Biochemist: Which surface of the FAD assembly factor SdhE does this antibody Fv cover? Numbering is sequential along each chain.

SdhE: MDEARIKRLRWRTRRGTRELDALFGGWLDERFAGADEAQRQAFEELLDVQDPDLWDWVMGHAKATRPDWQAIIDDIRSRHRL

Starting Fv: VH: EVQLVESGAEVKKPGSSVKVSCKASGGTSSSYLSSWVRQAPGQGLEWMGRIFPKLGIPRYAQKFQGRVTITADESTSTAYMELSSLRSEDTAVYYCARALLKKRLNYLEYWGQGTTVTVSS VL: QSALTQPASVSGSLGQSVTISCTGTSSDVGRYNYFSWYQQHPGKAPNLMIYDTNRASGVSNRFSGSKSGNTASLTISGLQAEDEADYYCSSSTGNLDSVFGGGTKLTVL

Structural biologist: It covers SdhE Thr17 to Leu23, Asp51 to His61, and the C-terminus. I call antibody residues heavy or light; all others are SdhE's. Structures and binding outcomes alike are computed, not measured.

Biochemist: Does the mutant with heavy R59H and light N95Q hold on more tightly?

Structural biologist: Seemingly yes, by prediction, and it becomes the working design. Heavy Arg59 puts a positive charge beside Arg18, whereas histidine packs against that residue and hydrogen-bonds to it. Light Asn95 only grazes the target, while glutamine bonds to the Gly16 and Arg18 backbone. Either substitution could help.

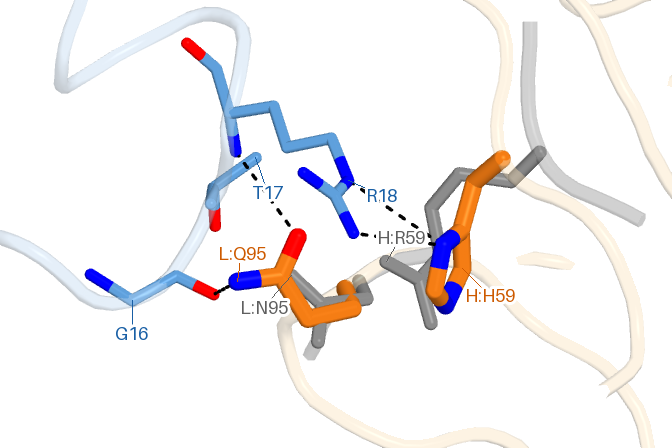
Heavy R59H and light N95Q beside Gly16, Thr17 and Arg18, with old side chains gray, new ones orange and SdhE residues blue. Each close-up shows one of several predicted models, with close polar atoms joined by dashes; only those that persist from model to model count as bonds in the text.

Biochemist: Does heavy R50Y with heavy K103H strengthen binding?

Structural biologist: No, predicted binding gets much weaker. Heavy Arg50 forms a salt bridge with Glu19, and heavy Lys103 with Asp53. The mutant cannot be placed reliably, so blaming lost charge pairing is an inference.

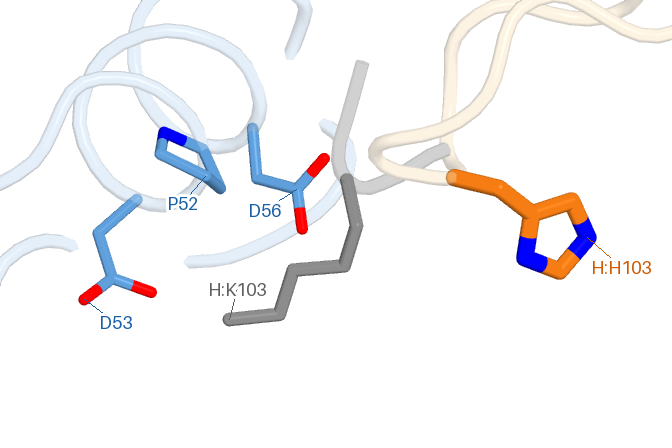
Heavy K103H, overlaid on the earlier pose, near Pro52, Asp53 and Asp56.

Biochemist: Is heavy K54R with light Q95N a stronger binder or a weaker one?

Structural biologist: A stronger one in the model, and both carry forward. Heavy Lys54 rests on Leu82; arginine instead hydrogen-bonds to the Arg81 backbone, despite their like charges. The restored light Asn95 makes a backbone hydrogen bond with Thr17. The pose also shifts, bringing heavy Leu33 onto Trp55 and heavy Ile57 onto Ala22, so credit is hard to assign.

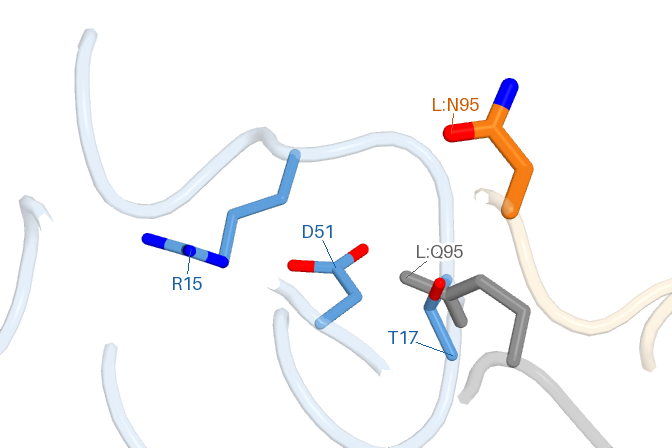
Light Q95N near Arg15, Thr17 and Asp51, with the old binder overlaid on the new pose.

Biochemist: Heavy L105P with light L96F would impair recognition. True?

Structural biologist: True, as modelled. Heavy position 105 still touches Trp55, and light position 96 still meets Thr17, Pro52 and Trp55. The contacts don't explain the decline.

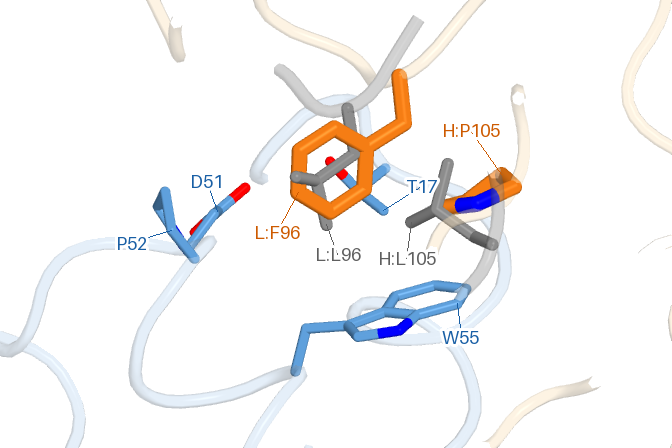
Heavy L105P and light L96F near Thr17, Pro52 and Trp55.

Biochemist: What's the verdict on heavy F52R with light Y32N?

Structural biologist: Unfavorable: far weaker predicted binding. Heavy Phe52 lies against Glu19, Met59 and Leu82, and light Tyr32 against Gln50 and Pro52. Replacing both rings with polar groups plausibly costs that packing, though no trustworthy pose emerges.

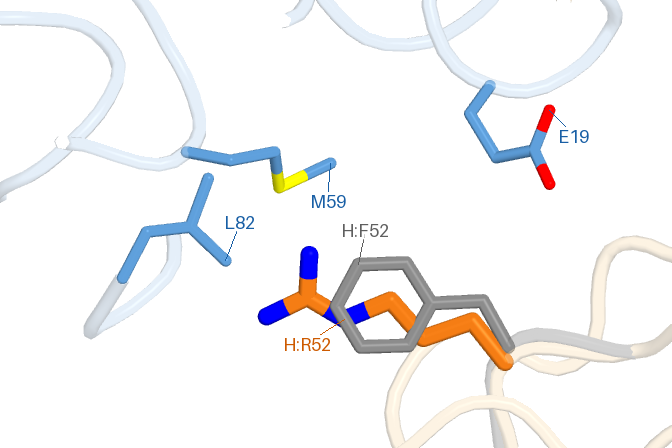
Heavy F52R, overlaid on the earlier pose, near Glu19, Met59 and Leu82.

Biochemist: Does heavy F52M with heavy K102G grip more tightly?

Structural biologist: Seemingly not; its predicted grip stays similar, and the working design stands. Methionine keeps Met59 and trades Glu19 and Leu82 for Trp55, suggesting another hydrophobic side chain can serve. Heavy position 102 only brushes His61 either way.

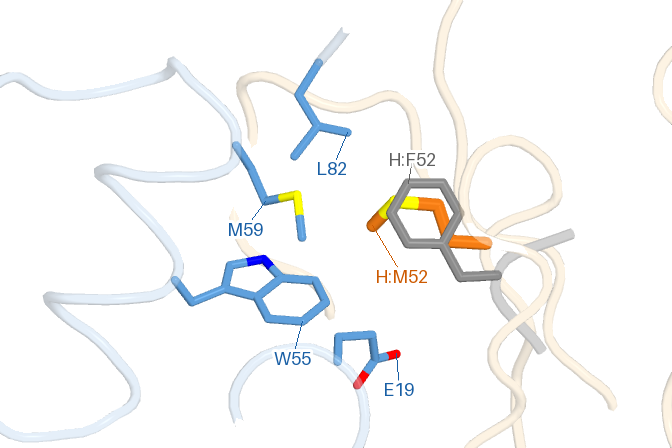
Heavy F52M among Glu19, Trp55, Met59 and Leu82.

Biochemist: Does heavy I57K with heavy P58Q strengthen the hold?

Structural biologist: No, computed binding gets much weaker. Heavy Ile57 covers Arg18, Glu19 and Ala22; lysine loses Ala22 and brings a possibly unwelcome charge toward Arg18. Heavy position 58 stays marginal, but the pose moves and heavy His59 loses its bond to the Arg18 backbone.

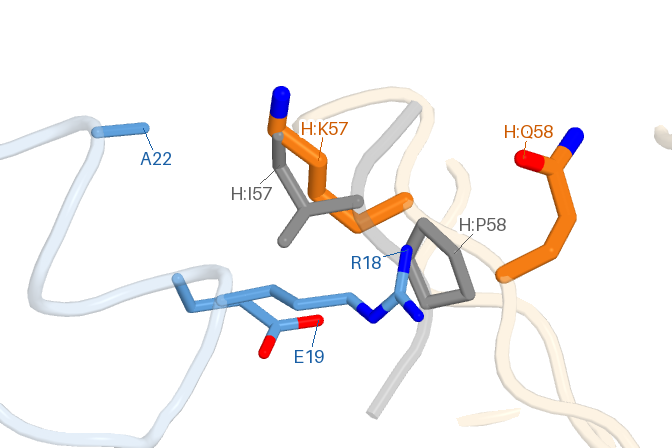
Heavy I57K and P58Q beside Arg18, Glu19 and Ala22.

Biochemist: Stronger or weaker with heavy I57V and heavy R104K?

Structural biologist: Far weaker, by prediction. The shorter valine reaches only Arg18. Heavy Arg104 has a salt bridge to Asp56 and a hydrogen bond to His61, whereas lysine merely skims Pro52 and Trp55. Charge alone may not replace arginine's reach and bonding geometry.

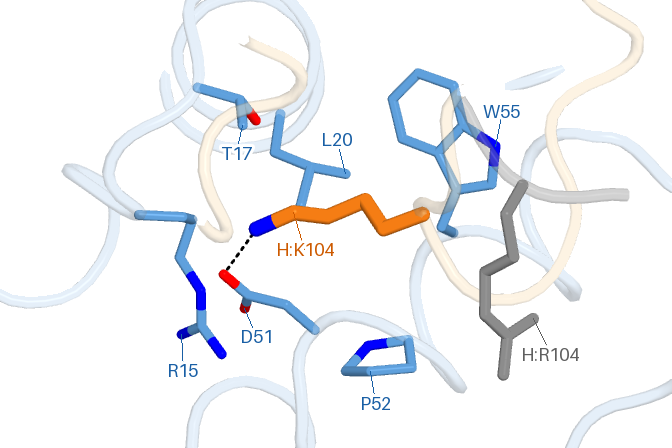
Heavy R104K near Asp51, Pro52 and Trp55, with the old binder overlaid on the new pose.

Biochemist: Light R31L with light Y34K would impair recognition. True?

Structural biologist: True, and severely in the model. Light Arg31 bonds to Gln50 and pairs with Asp53, which leucine's hydrocarbon cannot do, while light Tyr34 grazes Asp56. Neither replacement keeps a consistent contact, and the pose shifts.

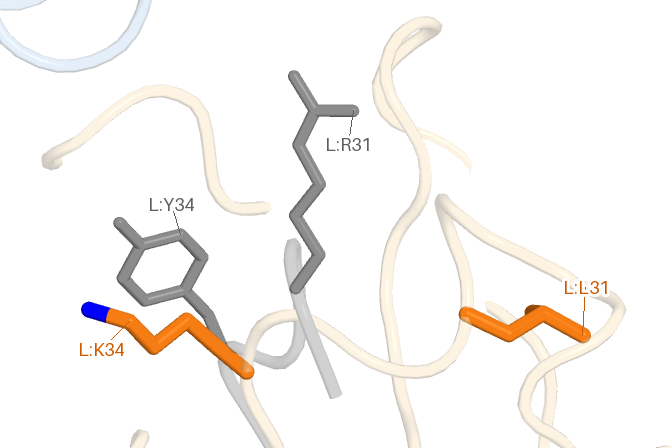
Light R31L and Y34K, with the old binder overlaid on the new pose.

Biochemist: What's the verdict on light Y32D with light L96F?

Structural biologist: Unfavorable: much weaker binding is expected. Aspartate gives up the tyrosine's packing against Gln50 and Pro52, and may suit this acidic neighborhood poorly. In a shifted pose, phenylalanine keeps Trp55 but exchanges Thr17 and Pro52 for Glu19.

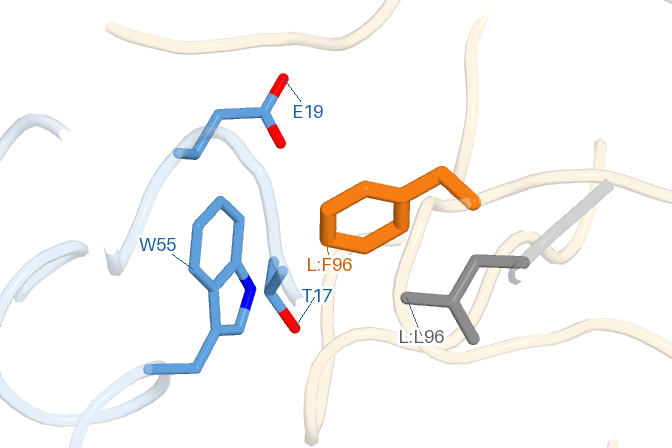
Light L96F near Thr17, Glu19 and Trp55, with the old binder overlaid on the new pose.

Biochemist: Does heavy K102P with heavy L105P hold on more tightly?

Structural biologist: Seemingly yes; predicted binding improves, and both join the working design. Where heavy Lys102 hardly reaches His61, proline nestles against Gly60 and His61, with a backbone hydrogen bond to the latter, although heavy Leu101 loses its own. Heavy Pro105 retains the leucine's contact with Trp55. The prolines may stiffen CDR-H3 in a suitable shape.

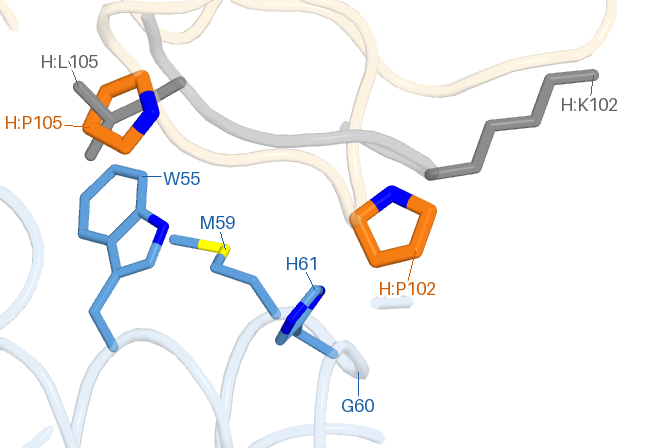
Heavy K102P and L105P beside Trp55, Met59, Gly60 and His61.

Biochemist: Does heavy R50F with heavy R54Q strengthen binding?

Structural biologist: No, modelled binding gets far weaker. Phenylalanine cannot reproduce the salt bridge to Glu19, and glutamine replaces the arginine that bonds to the Arg81 backbone. No dependable pose results. Both mutants lacking heavy Arg50 fare this way, which implicates it without isolating it.

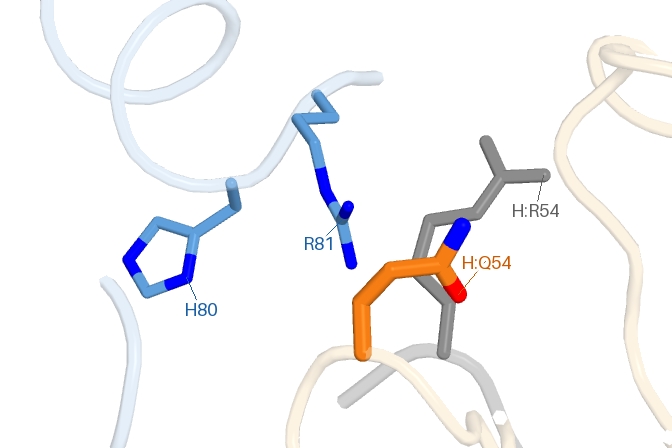
Heavy R54Q beside His80 and Arg81.

Biochemist: Which describes heavy F52W with heavy I57P, stronger or weaker?

Structural biologist: Much weaker, as computed. Tryptophan keeps the phenylalanine's partners and adds Trp55, but proline loses the isoleucine's contacts with Glu19 and Ala22. Heavy Arg104 also loses its bond to His61. Lost packing or the larger ring could be responsible.

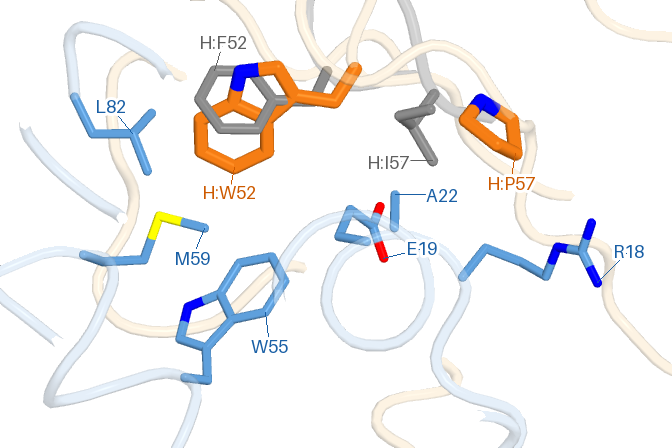
Heavy F52W and I57P among Arg18, Glu19, Ala22, Trp55, Met59 and Leu82.

Biochemist: Heavy I57T with light L96E would impair recognition. True?

Structural biologist: True, predicted recognition suffers greatly. Threonine offers less nonpolar surface to Arg18, Glu19 and Ala22, and glutamate would put a charge where leucine meets Thr17, Pro52 and Trp55. That is conjecture, since the mutant's placement is uncertain.

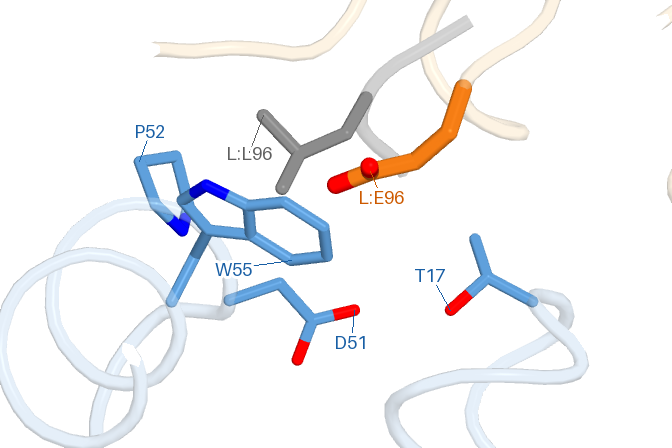
Light L96E near Thr17, Asp51, Pro52 and Trp55.

Biochemist: What's the verdict on heavy H59Y with heavy P102N?

Structural biologist: Unfavorable: far weaker in the model. Heavy His59 bonds to the backbone of Gly16 and Arg18; tyrosine keeps the packing but drops the Arg18 bond. Asparagine preserves the backbone bond to His61 but loses proline's fit against Gly60 and His61. Either loss may matter.

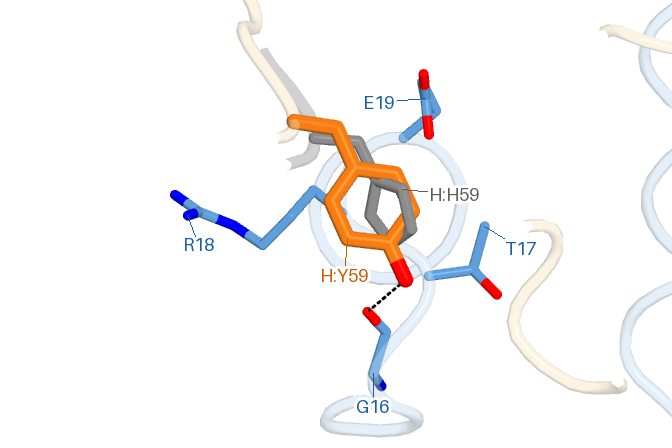
Heavy H59Y beside Gly16, Thr17, Arg18 and Glu19.

Biochemist: Does heavy P102E with light L96F grip more tightly?

Structural biologist: Seemingly not; its predicted grip loosens sharply. Glutamate also forfeits proline's packing, and heavy Arg104 lets go of His61. Phenylalanine keeps the leucine's partners, yet every mutant carrying it does worse, so it may share the blame.

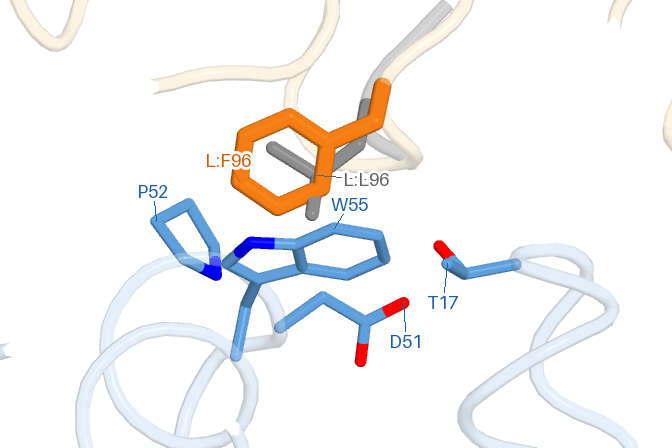
Light L96F near Thr17, Asp51, Pro52 and Trp55.

Biochemist: Which design comes out best?

Structural biologist: The one with heavy K54R, R59H, K102P and L105P and the original light chain. It is predicted to bind far better than the start, with a confidently modelled interface.

Its sequence: VH: EVQLVESGAEVKKPGSSVKVSCKASGGTSSSYLSSWVRQAPGQGLEWMGRIFPRLGIPHYAQKFQGRVTITADESTSTAYMELSSLRSEDTAVYYCARALLPKRPNYLEYWGQGTTVTVSS VL: QSALTQPASVSGSLGQSVTISCTGTSSDVGRYNYFSWYQQHPGKAPNLMIYDTNRASGVSNRFSGSKSGNTASLTISGLQAEDEADYYCSSSTGNLDSVFGGGTKLTVL

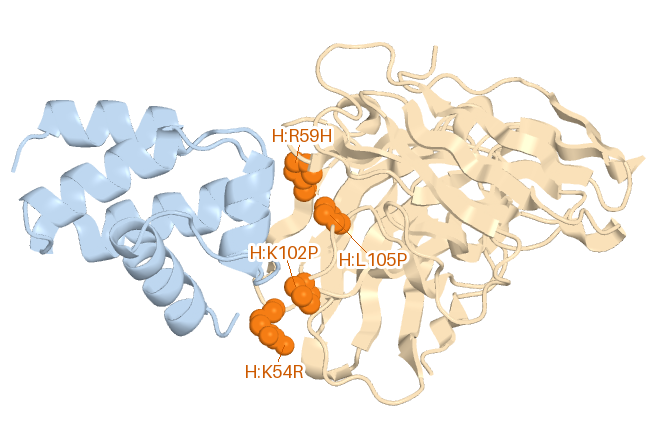
The whole final complex, with SdhE pale blue, the Fv pale orange and side chains that differ from the start as orange spheres.

Biochemist: So what does SdhE want from a binder?

Structural biologist: The predictions favor arginines at heavy 50 and 104 facing Glu19 and Asp56, and at heavy 54 reaching the Arg81 backbone. Beside Arg18, they favor histidine at heavy 59 and isoleucine at heavy 57. They also favor a hydrophobic residue at heavy 52 against Met59, proline at heavy 102 against Gly60 and His61, heavy Pro105 and light Leu96 around Trp55, and light Tyr32 and Tyr34 at Pro52.

They disfavor removing the arginines that face acidic residues, replacing heavy Ile57 or Pro102, stripping the light CDR1 tyrosines, and putting bulk or charge at light 96. Because the substitutions come in pairs, each single-position preference remains an inference.